Target, a PadR-type transcription regulator from Actinomycetes: MTAMREPTFLVLTALADGPLHGYGVIQEVSALSQGETVLGAGTLYGALDRLAERGLVAVDREEAVDGRLRRYYRLTDDGAAALAAEVARLRRNASAAEARLRRRPGPAFGATSGATA

Starting design, a 65-residue minibinder: SELEIVERFLGDLPDDPKKDIPQIEELFNKVKEKEAKKEILEYLKEKIKKYPEYKELYERYKKLV

Computed backbone of the complex, before any changes:
């Protein structure tokens, strides 16, 4: 089973609180990642289209704004389940890493410093 | 295509020049296809009627296409 790519994780997370259009998703992904992941328009719309094809997101509604179509996307039940499964995987990995770091030997002069990590 | 991406993105903007201008500038600099750049120009031209502050940006970008 392949881990979810981080941009996909962030897009699904952005949609978990309610529907967003593309610009809204870009803004939320940037906020969630503290600016480390900034999606370009092409990457965003490609990702949304692929997620919709997989049934993880769906079009929630459409509206005309100044003669242009604006689509809002929502997280589906399958998308929420996929996101929850990835959260569980990340939690297991984080716990394993933390346990290993706590057992890590410290530097010669600071032997106890690694124990509080 | 870049034209399709431009049309979807321009439609998603909040219609607030302070927020939109930096996004339009980034979009214009990233797209390479002449038709996609022309679509951005047409958007700016349409928006001048509502927001005169787009006129300077339109004139500047018109020279680049």
């Amino acid at each position: 089973m392949t881990a979810m790519r981080e941009p996909t994780f962030l897009v699904l997370t952005a949609l978990a609180d309610g529907p967003l259009h593309g610009y809204g998703v870009i803004q939320e992904v940037s906020a969630l990642s503290q600016g480390e992941t900034v999606l370009g328009a092409g990457t965003l719309y490609g990702a949304l289209d692929r997620l919709a094809e997989r049934g993880l997101v769906a079009v929630d509604r459409e509206e005309a704004v100044d003669g242009r179509l604006r689509r809002y996307y929502r997280l589906t039940d399958d998308g929420a389940a996929a996101l929850a499964a990835e959260v569980a995987r990340l939690r297991r990995n984080a716990s394993a890493a933390e346990a290993r770091l706590r057992r890590r030997p410290g530097p010669a002069f600071g032997a106890t410093s690694g124990a509080t990590a | 295509s870049e034209l399709e991406i431009v049309e979807r993105f321009l439609g998603d903007l909040p219609d607030d020049p302070k927020k939109d201008i930096p996004q339009i500038e980034e979009l214009f600099n990233k797209v390479k296809e002449k038709e996609a750049k022309k679509e951005i120009l047409e958007y700016l031209k349409e928006k001048i009627k509502k927001y005169p502050e787009y006129k300077e940006l339109y004139e500047r970008y018109k020279k680049l296409v």

The site combined a helical surface of the target (including Y23, I26, A41, G42, Y45 and D49) with strands bearing R68, R70, R71 and Y73. In the starting model, the binder's first helix lay across it, with F9 against target Y23, I26, A41 and Y45, and with R8 and D12 forming salt bridges to target D49 and R70, respectively. All structures and binding effects described here were computed, not measured. Each variant was compared with the parent sequence, the best design up to that point.

G11E + Q23F was predicted to be highly damaging. In the parent, the backbone of G11 in helix 1 hydrogen-bonded to target R70, and Q23 in helix 2 rested on target Y23. The variant could not be placed reliably; either larger side chain may have crowded the interface.

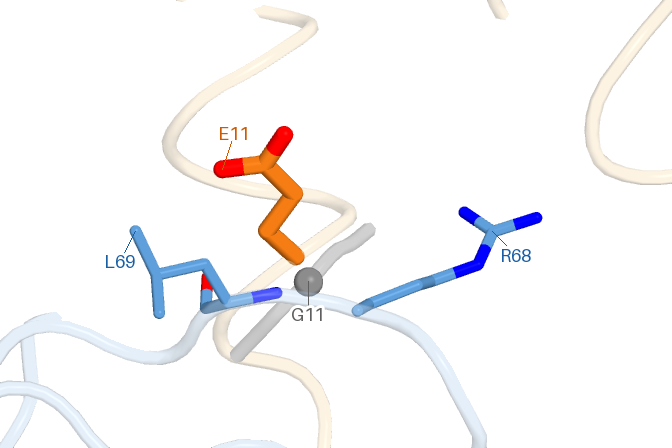
G11E near target R68 and L69, with the old side chain gray, the new one orange and target residues blue. Here and below, any dashes link polar atoms that lie close in one sampled model; the discussion ignores those that don't recur across predictions.

R8V + Q23M was also expected to hurt greatly. R8 had packed on target Y45 and hydrogen-bonded to Y73, besides pairing with D49. Valine lacks the reach and charge for this role, although no dependable pose emerged and Q23M may have contributed.

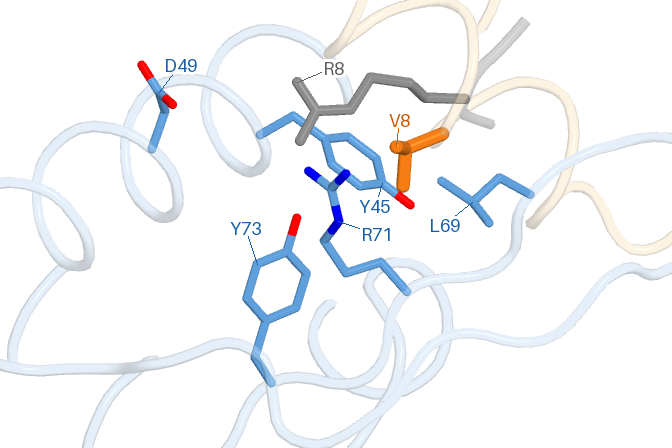
R8V with target Y45, D49, R71 and Y73.

E46P + K47R, in helix 3, was predicted to be harmful. The salt bridge from K47 to target D66 disappeared, and the arginine lay near the similarly charged target R68. Proline lost the slight contact E46 had with R68 and may also have strained the helix.

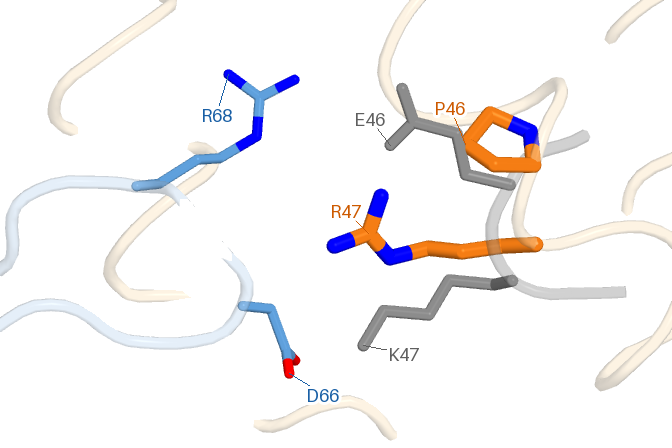
E46P + K47R beside target D66 and R68.

I5N + D12G was predicted to be severely harmful, and its binding mode was uncertain. I5 had covered target A41 and G42. D12 had packed on target H21 and Y23 and hydrogen-bonded to Y45 and the G22 backbone. Glycine could supply neither these side-chain contacts nor the bridge to R70, a plausible but unisolated cause.

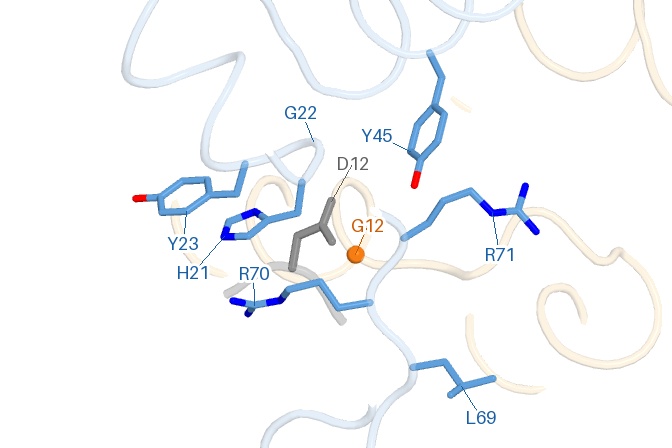
D12G among target H21, G22, Y23, Y45 and R70.

E46F alone was expected to hurt substantially, leaving no well-defined complex. E46 had only grazed target R68, so its contacts did not explain the size of the effect.

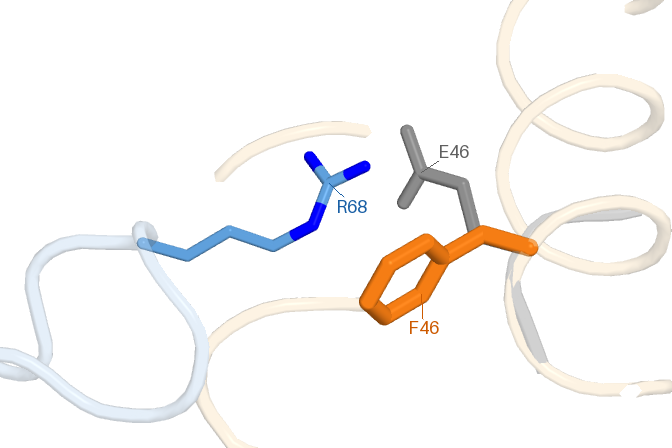
E46F, overlaid on the parent's pose, near target R68.

R8K + P14F was predicted to be damaging. Lysine kept the charge but not arginine's broad hydrogen-bonding head, while phenylalanine replaced a rigid loop proline that lay on target Y23. Either could have mattered, and the model settled on no reliable arrangement.

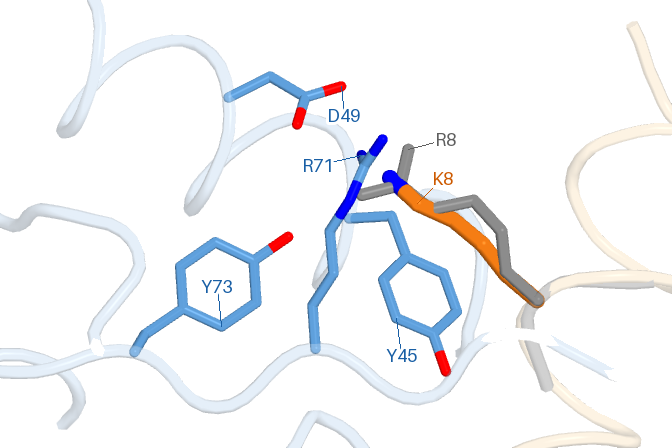
R8K, overlaid on the parent's pose, with target Y45, D49, R71 and Y73.

E7V was expected to hurt. E7, in helix 1, had made only marginal contact with target R68, and the variant's placement was uncertain. A branched, nonpolar residue may have been ill suited to a helical position beside an arginine.

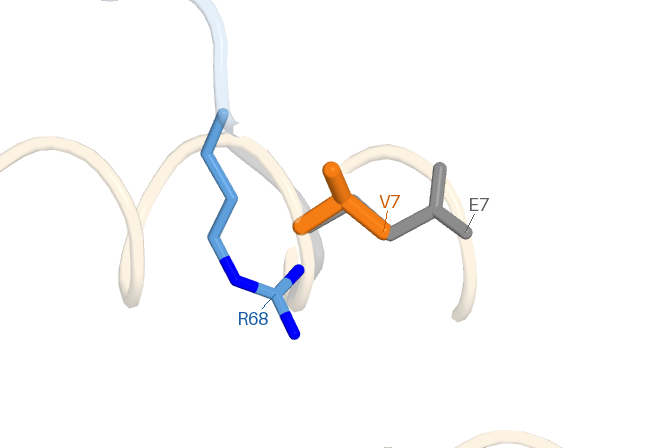
E7V, overlaid on the parent's pose, beside target R68.

G11S + E46N was predicted to be harmful. S11 kept the backbone bond to target R70, packed on R68 and gained a hydrogen bond to the L69 backbone. However, N46 made no consistent target contact, and binder D12 lost its backbone bond to R70. The contacts did not establish which substitution was responsible.

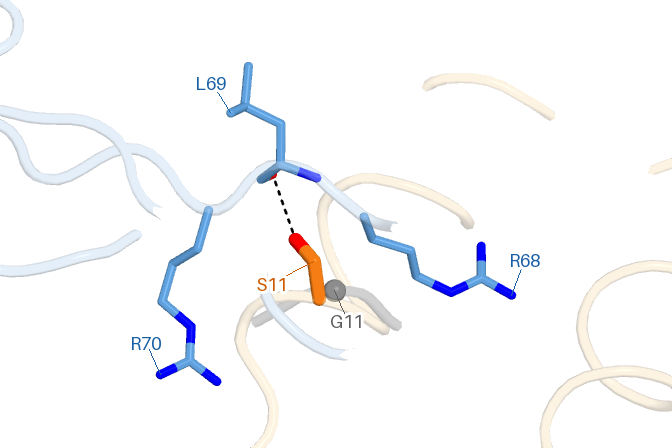
G11S with target R68, L69 and R70.

K19I was predicted to be helpful and entered the parent sequence. In helix 2, lysine had scarcely reached target Y23, whereas isoleucine packed against it. A compact hydrophobic side chain probably covered the aromatic ring better than a flexible, charged one.

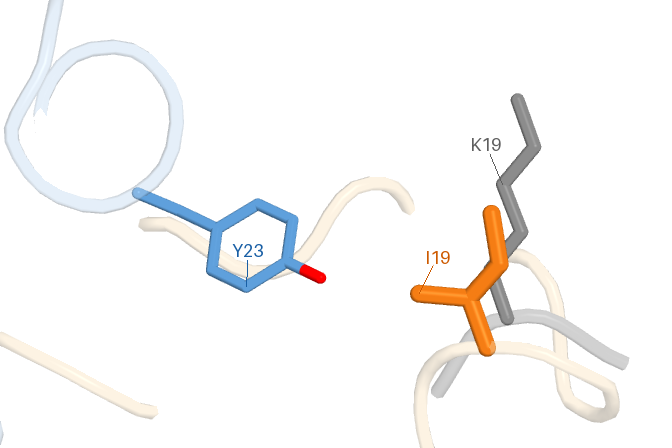
K19I next to target Y23.

E7V + D12H was expected to hurt severely and gave no trustworthy pose. E7V had already been unfavorable in the earlier parent. Histidine additionally removed the carboxylate that paired with target R70 and put a bulky ring in a closely surrounded position, which may have deepened the loss.

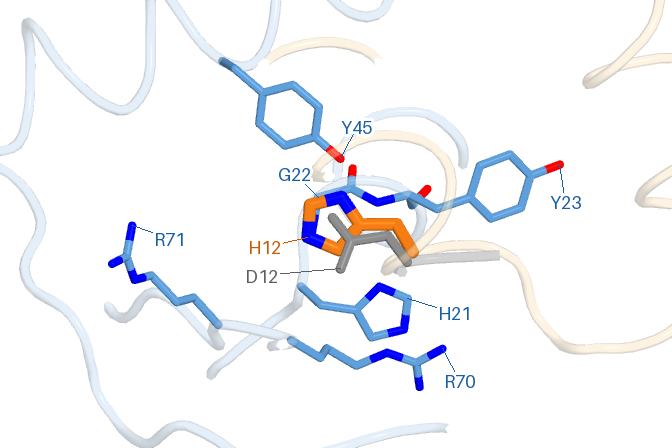
D12H, overlaid on the parent's pose, among target H21, G22, Y23, Y45 and R70.

D12E, though chemically conservative, was predicted to be highly damaging. Glutamate retained hydrogen bonds to target Y45 and the G22 backbone and reached the R71 backbone, but lost the salt bridge and backbone bond to R70 and the packing on Y23. Nearby, binder R8 lost its backbone bond to target Y45, and binder L13 left target Y23. One extra methylene apparently displaced the carboxylate, suggesting that length mattered as well as charge.

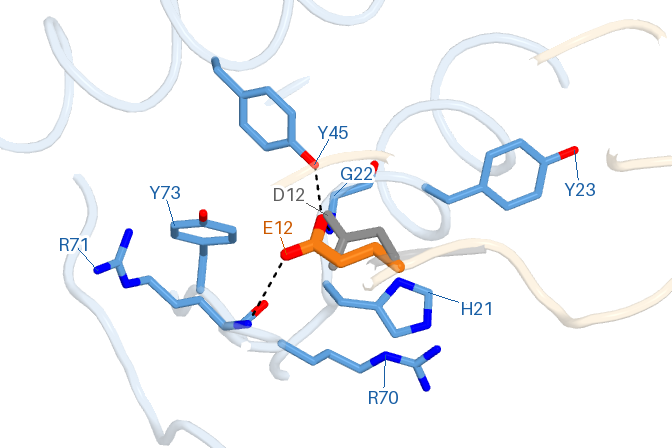
D12E with target G22, Y23, Y45, R70 and R71.

D12E + Y43F was predicted to be damaging, though less so than D12E alone. E12 again missed the bridge to target R70, with the same losses at binder R8 and L13, but now also packed on target Y45. In helix 3, F43 packed on target R68, which the tyrosine had only brushed; this may have offset part of the penalty.

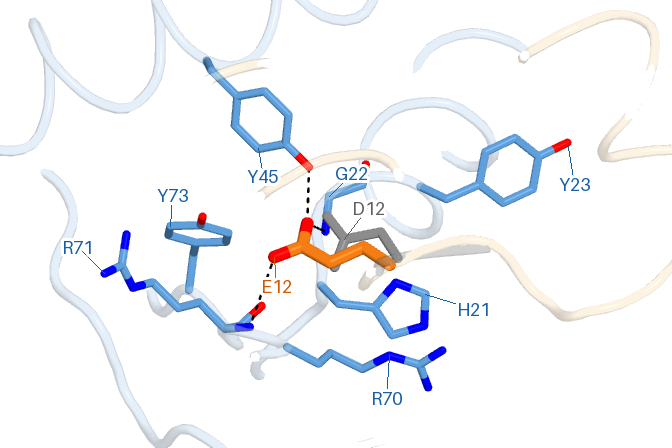
D12E, from the variant also carrying Y43F, with target G22, Y45, R70 and R71.

I5T + K30E was predicted to be advantageous, and both substitutions were carried forward. K30, in helix 2, had hardly touched target G40; E30 packed on G40 and A41 and hydrogen-bonded to the backbone of A41 and G42. The smaller T5 kept contact with A41 but not G42. The new backbone bonds plausibly outweighed the loss of binder L13 packing on target Y23 and of a bridge from binder E46 to target R68, although neither substitution was tested alone.

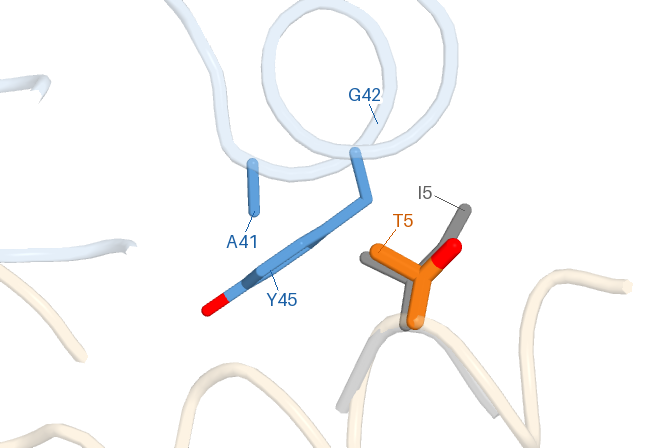
I5T near target A41, G42 and Y45.

I48V was predicted to be harmless but brought no gain, and was not kept. Neither side chain at this helix 3 position contacted the target consistently.

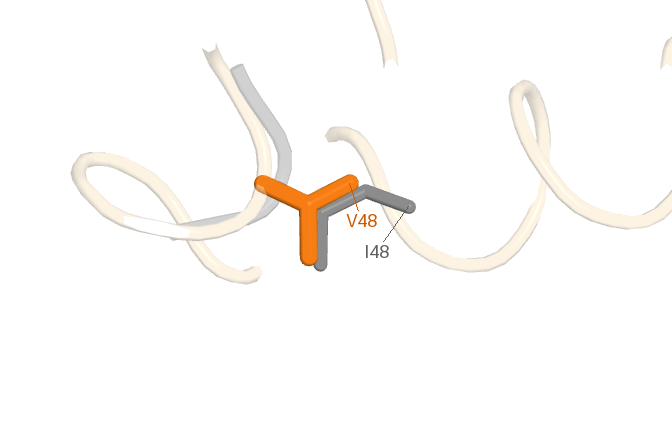
I48V, with no target residue close enough to be drawn.

R8Q + E30R was expected to hurt greatly, and no reliable complex was obtained. Glutamine gave up the charge that paired with target D49, while arginine could not accept hydrogen bonds from the target A41 and G42 backbone as glutamate presumably had. The two effects could not be separated.

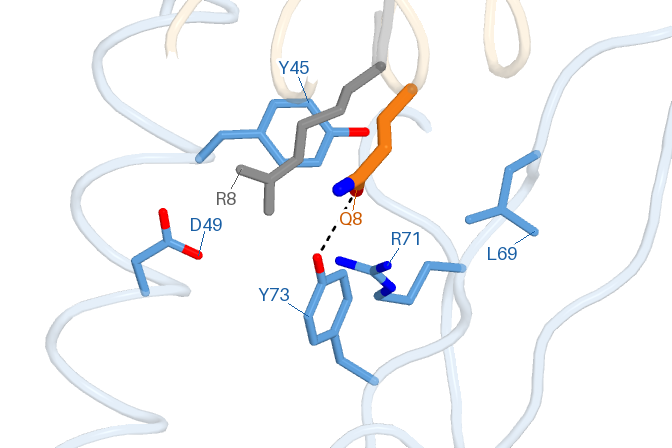
R8Q with target Y45, D49, R71 and Y73.

E7N + G11A was expected to help, and the pair joined the parent sequence. N7 hydrogen-bonded to target R68, which E7 had merely skimmed. A11 preserved the backbone bond to target R70 and added packing on R68 and R70, and binder D15 no longer lay near the like-charged target D66. Alanine may have filled a small gap and steadied helix 1, but the credit could not be divided.

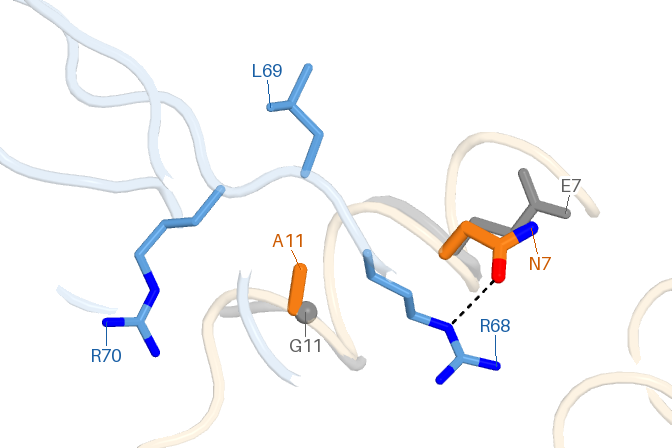
E7N + G11A with target R68, L69 and R70.

E33A was predicted to be tolerated, with essentially no change, and was not adopted. This binder loop position had no stable target contact before or after.

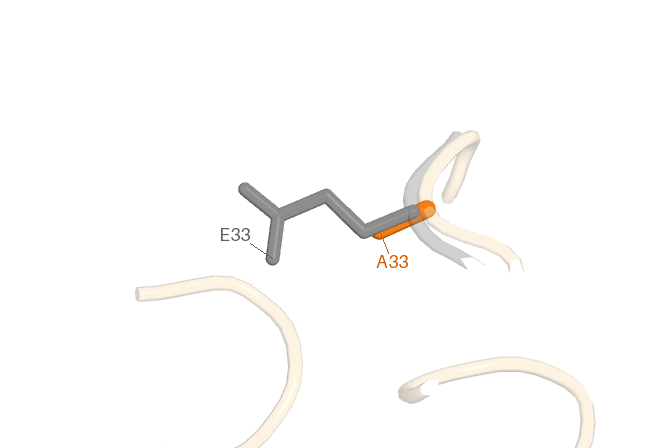
E33A, with no target residue near enough to be drawn.

The best design carried I5T + E7N + G11A + K19I + K30E. It was predicted to be far better than the start, and its interface was modelled with confidence.

Final design: SELETVNRFLADLPDDPKIDIPQIEELFNEVKEKEAKKEILEYLKEKIKKYPEYKELYERYKKLV

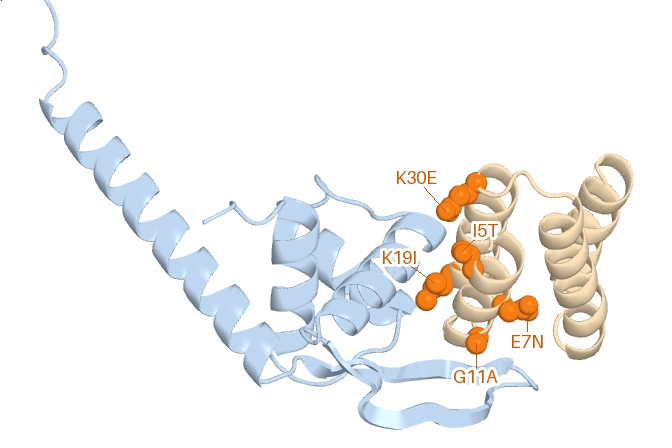
The final complex, with the target pale blue, the binder pale orange and the side chains that differ from the start as orange spheres.

Overall, the predictions favored an interface built on binder helix 1: arginine at 8 for target Y45, D49 and Y73, and aspartate at 12 for target G22, Y45 and R70. Between them, the aromatic F9, never varied, covered target Y23, I26, A41 and Y45. Around this core, the favored design had a hydrophobic residue at 19 against target Y23, a carboxylate at 30 and threonine at 5 by target A41, and asparagine at 7 with alanine at 11 along target R68 and R70. It also retained salt bridges from binder E39 and K47 to target R68 and D66, respectively.

The predictions disfavored lengthening D12, even with its charge intact, and placing valine at 7 or phenylalanine at 46. Every variant that replaced R8, D12, Q23 or E46 fared worse, although R8 and Q23 were only changed alongside other positions. The small substitutions at 33 and 48, away from the target, were expected to make little difference.